The target was YhjD from Bacillaceae, possibly a single domain of it.

Target sequence: MRYLNEDELRLASRFLFLSMAITVIKQDLELIEQEKIFKIKEPYLRLLQKMQHVATIERRHLRKQMTDQHLQVITYEKTDSFTSFLFICKGKEEKRNYFNPAIRKKVEIIIHELMQTVAAPSRV

Starting nanobody, numbered sequentially along the chain: QLQLVESGGGLVQAGGSMRLSCAASGSISGYWMGWHRQAPGKQRELVAAILDDTTDYDDSVKGRFTISRDNTKNTVYLQMNSLKVEDTAVYYCARYDWDTGSFDYWGQGTQVTVSS

Predicted complex (target, then binder):
């Protein structure tokens, strides 16, 4: 059953996949900090830290918007090929089942967006 | 209504190669396309999937199978090398629909039989 309107779905979906991107960035920061195979790692660490900062600010804004709209998303079930999420809005529940490689692609797109955002040198 | 038609199946000796094709009646650009297989008495399982230049493979076929696509022909391919008897199955092409959360458009399937 589909209860979320287009704006609610977009908001909850952005929060969901951005949260996953933040988790990925955090894990990558820990791994790169500990790795010895990099000759020079400070530019990569700085890049990831800026991405984490920007993404965390956006997630805070999204979380407030979701709270204001009584909107929530949680992981429901995970299998080898699919992950189900429960979208909750004003007490009504909507389950969406996503193909795991498609989820990964959504997260990759967000990471690319964050890279572009923090790499841009200009201000207006 | 999207229609998918698989072809290229048949009988092949173990260790051999075979290429499957999936012709789509409409655009497949921007959609995850998958090859699935169902062996007798088993559940249908995803074998490989592709979106543009991004691919995903089941561990049982990684390194042996290659999925590819030609968006100008609306066709998806599965190149199967080093075939094993356990690869014997009906192979199905399908398109993933993000809005429904499932592979909703399926072909009729093509039989692949690997003999020892």
């Amino acid at each position: 059953m589909r209860y979320l309107n287009e704006d609610e779905l977009r908001l909850a979906s952005r929060f969901l996949f951005l949260s996953m991107a933040i988790t990925v960035i955090k894990q990558d920061l820990e791994l790169i900090e500990q790795e010895k195979i990099f000759k020079i790692k400070e530019p990569y660490l700085r890049l990831l830290q800026k991405m984490q900062h920007v993404a965390t600010i956006e997630r805070r804004h999204l979380r407030k918007q979701m709270t204001d709209q009584h909107l929530q998303v949680i992981t429901y079930e995970k299998t080898d090929s699919f992950t189900s999420f429960l979208f909750i809005c004003k007490g009504k529940e909507e389950k969406r089942n996503y193909f795991n490689p498609a989820i990964r692609k959504k997260v990759e797109i967000i990471i690319h967006e964050l890279m572009q955002t923090v790499a841009a040198p200009s201000r207006v | 209504q999207l229609q998918l038609v698989e072809s290229g199946g048949g009988l092949v000796q173990a260790g051999g190669s075979m290429r499957l094709s999936c012709a789509a009646s409409g655009s497949i650009s921007g959609y995850w396309m998958g090859w699935h297989r169902q062996a007798p008495g088993k559940q249908r399982e995803l074998v490989a999937a592709i979106l543009d230049d991004t691919t995903d493979y089941d561990d049982s076929v990684k390194g042996r199978f290659t999925i590819s696509r030609d968006n100008t022909k609306n066709t998806v391919y599965l190149q199967m090398n080093s075939l094993k008897v356990e690869d014997t199955a009906v192979y199905y092409c399908a398109r993933y629909d993000w809005d429904t959360g499932s592979f909703d458009y399926w072909g009729q399937g093509t039989q692949v039989t690997v003999s020892s």

All structures and binding outcomes described here were computed rather than measured.

## Round 1: Leucine at 96

Once leucine was introduced in place of the binder's Tyr96, the predicted interaction with the target weakened. In the starting design, the first reference, this CDR3 tyrosine lay against target Phe82, Tyr98 and Phe99 and hydrogen-bonded to the backbone of Asn97 and Phe99. The variant could not be placed reliably, perhaps because leucine offers neither an aromatic ring nor a hydroxyl.

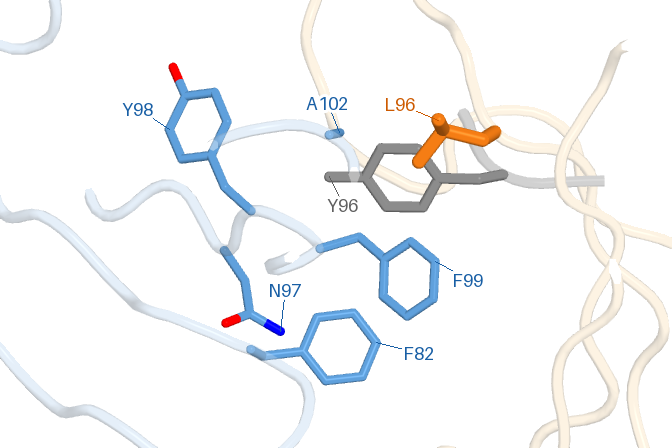
Leucine (orange) in place of Tyr96 (gray), with target Phe82, Asn97, Tyr98, Phe99 and Ala102 in blue. In every panel, a dashed line is a polar contact in that particular model; a bond that most other predictions lack is treated as absent in the text.

## Round 2: Arginine at 54

Arginine in place of the binder's Thr54 would probably compromise binding, according to the prediction. This CDR2 threonine had hydrogen-bonded to target Lys105, and no trustworthy complex emerged with arginine. A long cation may have been unwelcome beside that lysine and the neighbouring Arg104.

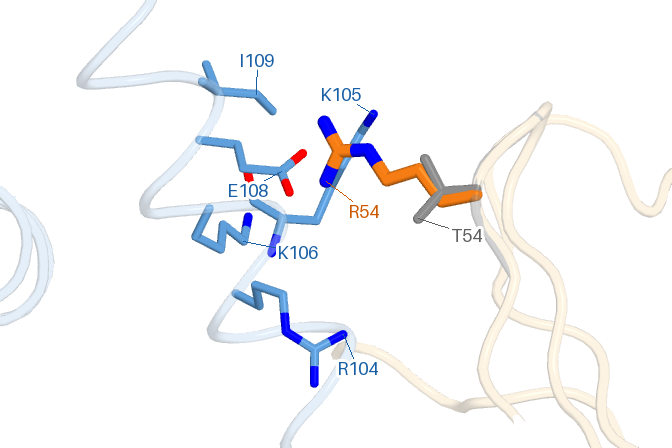
Arginine in place of Thr54, laid onto the earlier pose, near target Arg104, Lys105, Lys106 and Glu108.

## Round 3: Alanine at 101

With alanine in place of Gly101 in CDR3, the binder's predicted affinity rose. Glycine had made a backbone hydrogen bond to target Asn97, whereas alanine rested against Arg96 and Tyr98. Binder Tyr96 also picked up contact with target Ala102. The methyl group probably filled a small gap, and it may have steadied the loop too. This variant became the reference.

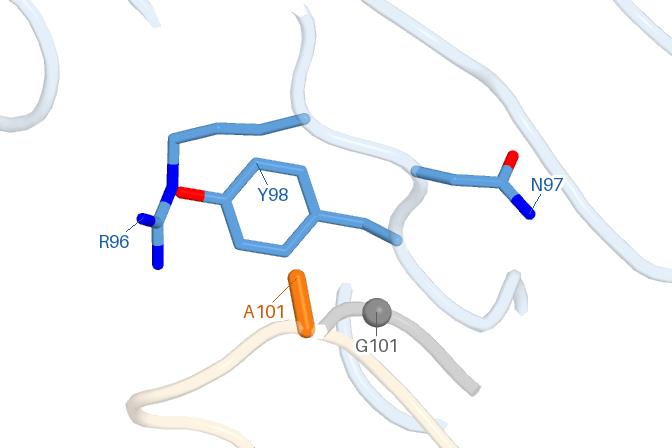
Alanine in place of Gly101, with target Arg96, Asn97 and Tyr98.

## Round 4: Arginine at 103

Next came arginine in place of the binder's Phe103, and the predicted call was reduced binding. The CDR3 phenylalanine had leaned on target Phe82, but arginine found no lasting partner and the binder shifted.

Binder Leu46 now reached target Asp80 and Pro101. Binder Tyr96 gained target Phe82 but lost Ala102 and its hydrogen bond to the Phe99 backbone, while binder Trp98 left target Phe17. The ring at 103 thus seemed to help hold the whole nanobody in register.

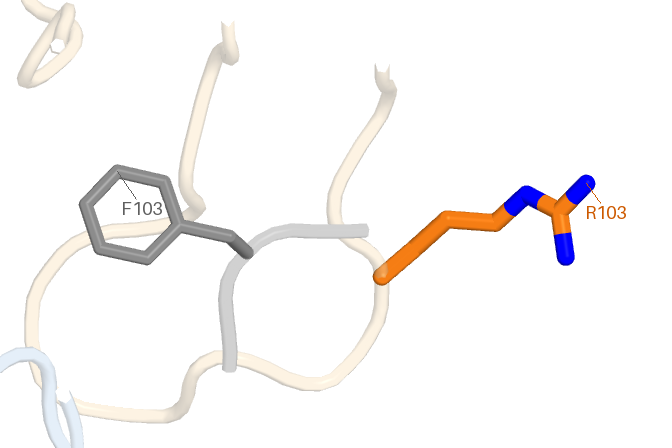
Arginine in place of Phe103, with the old binder laid onto the new pose and no target residue near enough to draw.

## Round 5: Aspartate at 49

Modelled binding strength with aspartate in place of the binder's Ala49 seemed far lower than for the reference. This CDR2 alanine had touched target Phe99, and the variant had no dependable placement. A likely cause was the cost of stripping water from a carboxylate to bury it against a phenyl ring.

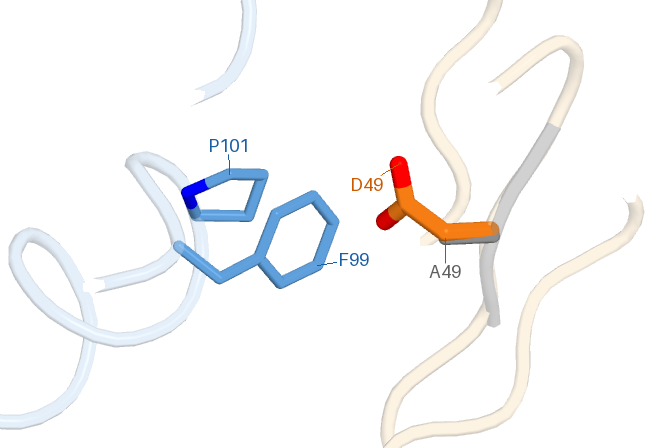
Aspartate in place of Ala49, laid onto the earlier pose, with target Phe99 and Pro101.

## Round 6: Aspartate at 98

The variant with aspartate in place of the binder's Trp98 was predicted to bind much worse. The CDR3 indole had spread across target Phe17, Tyr98, Ala102, Ile103 and Lys106, and without it the binding geometry was uncertain. Aspartate could in principle pair with the lysine, but was presumably too small and polar for this mostly hydrophobic patch.

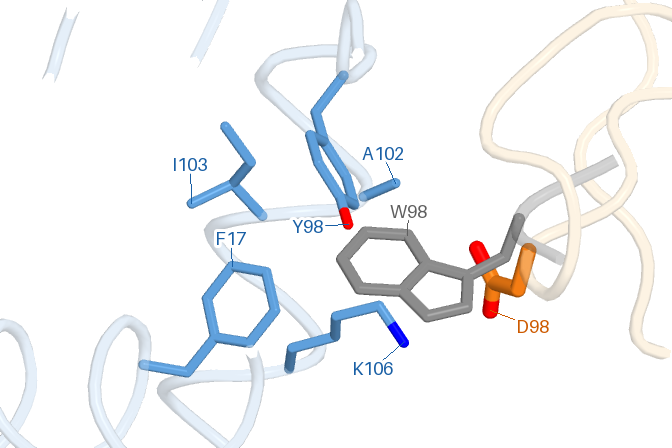
Aspartate in place of Trp98, with target Phe17, Tyr98, Ala102, Ile103 and Lys106.

## Round 7: Tyrosine at 32

Once tyrosine stood in place of the binder's Trp32, the computed interaction weakened sharply. This CDR1 tryptophan had covered target Phe99, Pro101 and Ala102, where a strand gives way to a helix. The variant yielded no convincing complex, suggesting that an aromatic ring alone could not replace the broader indole.

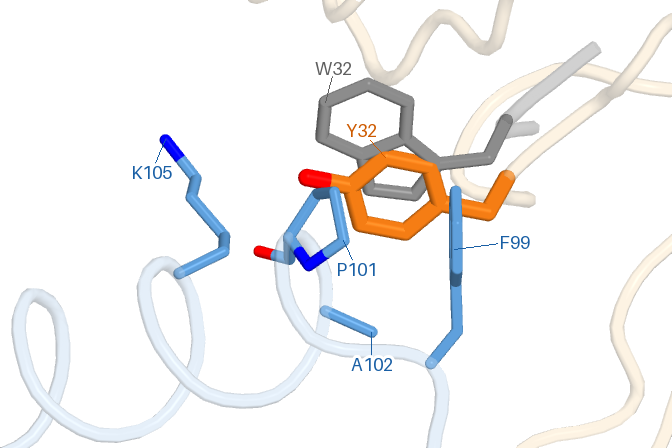
Tyrosine in place of Trp32, with target Phe99, Pro101, Ala102 and Lys105.

## Round 8: Methionine at 32

Methionine in place of the binder's Trp32 was expected to compromise binding severely. Again the binder could not be positioned with confidence. Methionine is hydrophobic but slender and flexible, and probably could not reproduce the flat face that tryptophan presented to target Phe99, Pro101 and Ala102.

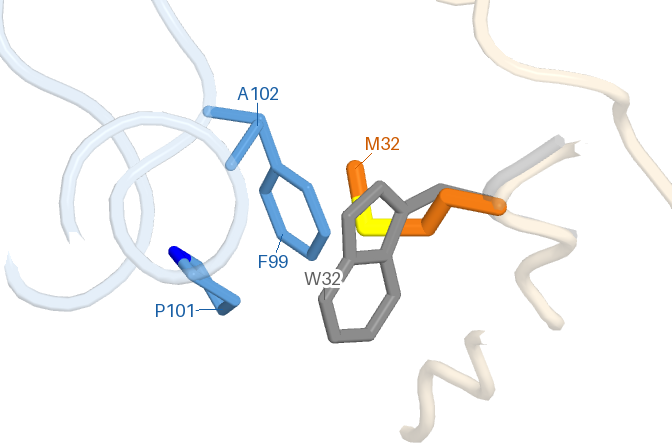
Methionine in place of Trp32, laid onto the earlier pose, with target Phe99, Pro101 and Ala102.

## Round 9: Arginine at 100

With arginine in place of Thr100 in CDR3, the binder's modelled affinity rose. Threonine had made a backbone hydrogen bond to target Arg2, while the new arginine only grazed Arg2 and Arg96. These contacts did not explain the gain, particularly as like charges were brought together. The new reference carried both Arg100 and Ala101.

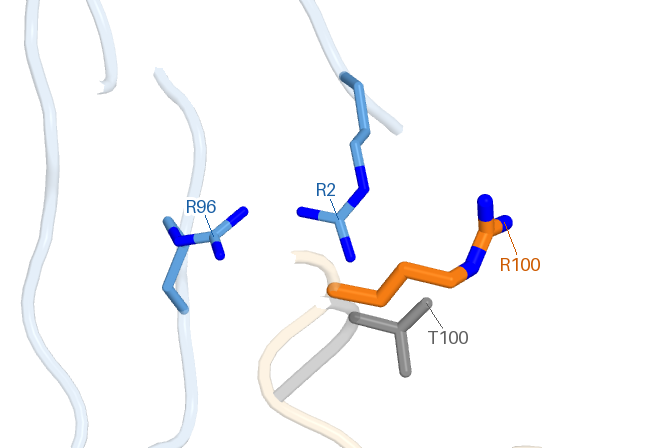
Arginine in place of Thr100, with target Arg2 and Arg96.

## Round 10: Tyrosine at 56

For tyrosine in place of the binder's Asp56, the predicted call was enhanced binding. This CDR2 aspartate had formed a salt bridge with target Arg104 in the starting design, but in the reference it only touched Pro101. Tyrosine kept that contact, extended onto target Phe99 and hydrogen-bonded to Ser81. Leu46 in the binder's framework also gained target Phe82.

The ring apparently suited the nonpolar surface, with the hydroxyl finding a partner at its edge. Tyr56 joined Arg100 and Ala101 in the reference.

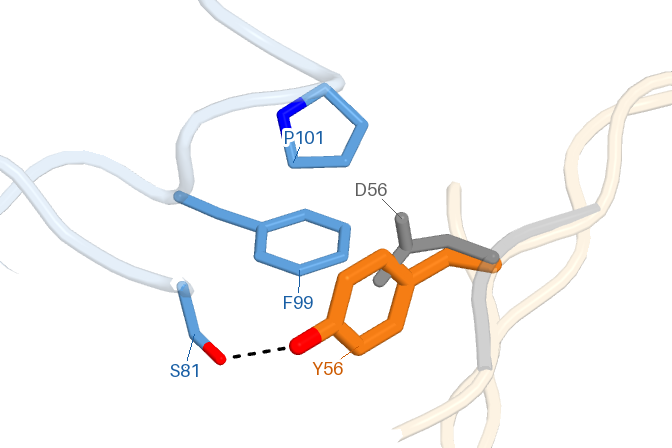
Tyrosine in place of Asp56, with target Ser81, Phe99 and Pro101.

## Round 11: Aspartate at 100

Predicted binding with aspartate in place of the binder's Arg100 looked far weaker than for the reference. Aspartate recovered the backbone hydrogen bond to target Arg2 that threonine had made, but binder Phe103 lost target Phe99. Simple charge pairing would have favored an acid near target Arg2 and Arg96, which arginine had scarcely touched. The loop may have been disturbed, but the contacts did not account for so large a drop.

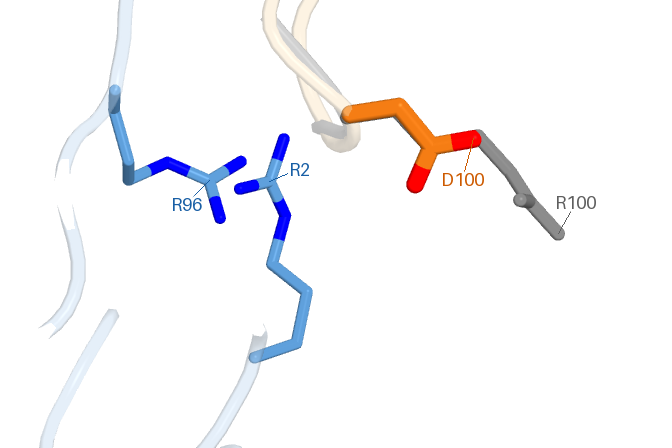
Aspartate in place of Arg100, with target Arg2 and Arg96.

## Round 12: Valine at 98

The variant with valine in place of the binder's Trp98 bound much worse in the prediction. Valine still met target Ala102 and Lys106 but fell short of Phe17, Tyr98 and Ile103, and binder Phe103 lost target Phe99. Binder Asp99 gained a salt bridge with target Lys106, and the backbone hydrogen bond to target Arg96 passed from binder Asp99 to Arg100. These polar adjustments apparently could not make up for the indole's reach.

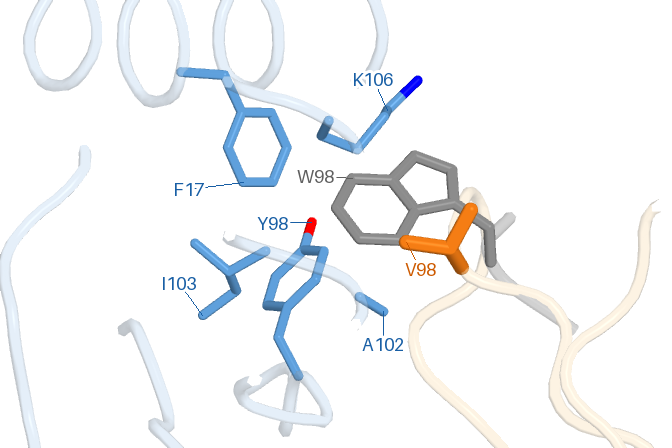
Valine in place of Trp98, with target Phe17, Tyr98, Ala102, Ile103 and Lys106.

## Round 13: Phenylalanine at 49

Once phenylalanine was put in place of the binder's Ala49, the modelled interaction weakened. The ring touched target Phe99, as alanine had, but found no new partner, and binder Phe103 lost its hold on that same residue. The extra bulk probably crowded a shared surface. Together with the aspartate result, this pointed to a small, nonpolar side chain here.

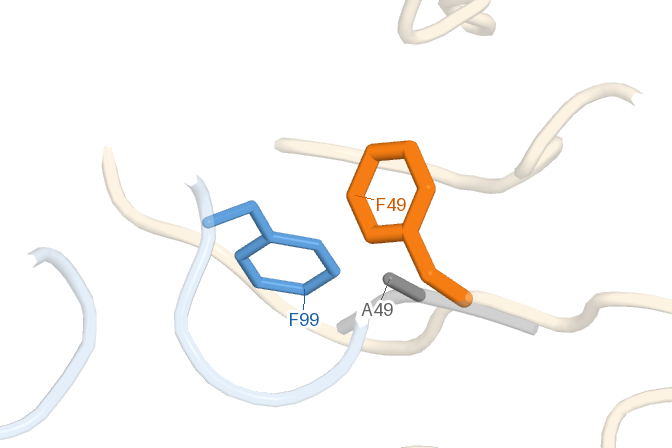
Phenylalanine in place of Ala49, with target Phe99.

## Round 14: Isoleucine at 32

Isoleucine in place of the binder's Trp32 would, by the prediction, badly compromise binding. It retained target Phe99 and Ala102 but missed Pro101. Elsewhere, binder Tyr56, Tyr96 and Phe103 lost target Pro101, Ala102 and Phe82, respectively, and a new salt bridge from binder Asp52 to target Lys105 did not compensate. As with tyrosine and methionine, a smaller side chain seemed unable to do the indole's job.

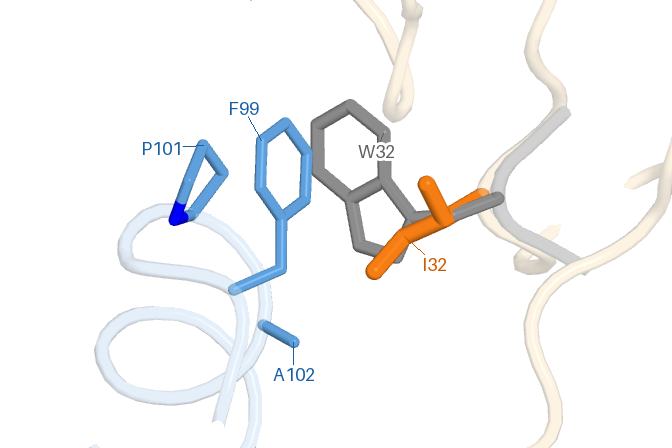
Isoleucine in place of Trp32, with target Phe99, Pro101 and Ala102.

## Round 15: Aspartate at 98 revisited

With aspartate in place of the binder's Trp98, now alongside Tyr56 and Arg100, predicted affinity fell steeply. This time the complex could be interpreted. Aspartate merely brushed target Ala102 and Lys106 and had no contact with Phe17, Tyr98 or Ile103, while binder Ala101 came away from target Arg96. The gains made elsewhere had evidently not removed the need to cover this patch.

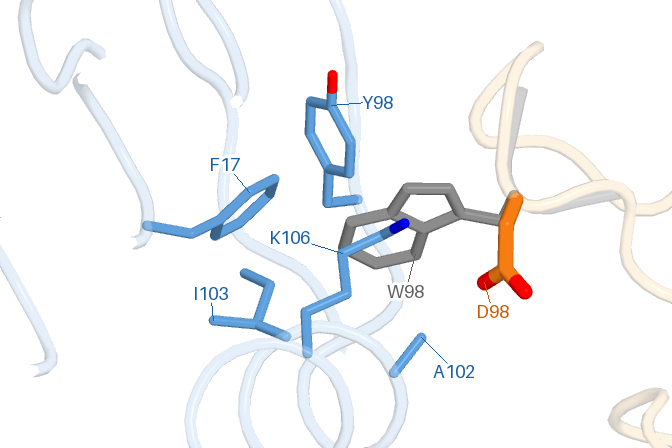
Aspartate in place of Trp98, with target Phe17, Tyr98, Ala102, Ile103 and Lys106.

## Round 16: Glutamate at 99

The variant with glutamate in place of the binder's Asp99 was predicted to bind about as well as the reference. Either residue at this CDR3 position made a backbone hydrogen bond to target Arg96, which presumably depended little on side-chain length. The substitution was not carried forward.

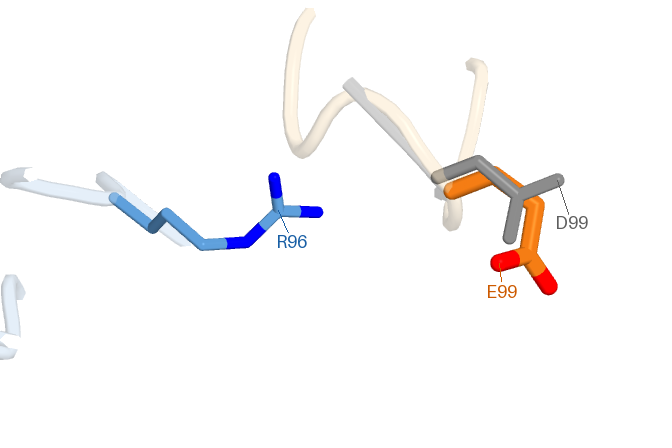
Glutamate in place of Asp99, with target Arg96.

## The best design and what the target wants

The best design carried tyrosine in place of Asp56, arginine in place of Thr100 and alanine in place of Gly101. Its predicted binding was far better than that of the starting nanobody, although confidence in its modelled interface was only moderate.

Final sequence: QLQLVESGGGLVQAGGSMRLSCAASGSISGYWMGWHRQAPGKQRELVAAILDDTTYYDDSVKGRFTISRDNTKNTVYLQMNSLKVEDTAVYYCARYDWDRASFDYWGQGTQVTVSS

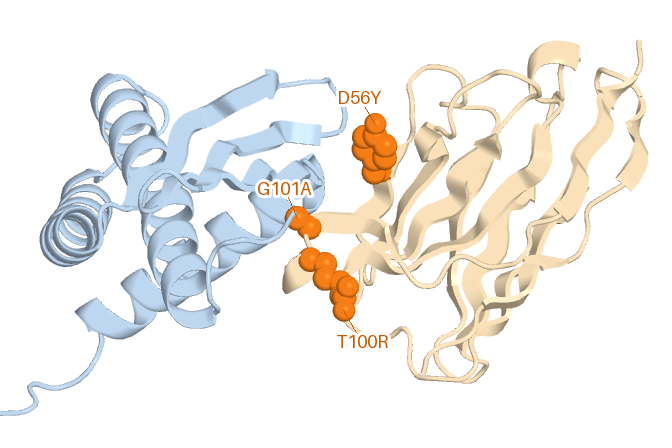
The whole final complex, with the target pale blue, the binder pale orange and the side chains of binder Tyr56, Arg100 and Ala101 as orange spheres.

The predictions favored a binder that surrounded target Phe99 and covered the nearby nonpolar surface with aromatic side chains. Tryptophan was strongly preferred over every replacement tried at binder position 32, over target Phe99, Pro101 and Ala102, and at position 98, where it reached target Phe17, Tyr98 and Ile103. Binder Tyr96 and Tyr56 combined ring contacts with hydrogen bonds, and binder Phe103 served target Phe82 and Phe99.

Among these large binder residues, the predictions favored alanine at 49 and 101. They also favored arginine at 100, for no clear structural reason, and accepted either acid at 99. They argued against shrinking either tryptophan, giving up the rings at 96 and 103, adding bulk at 49, placing arginine at 54 beside the target's basic helix, or putting aspartate at 49, 98 or 100.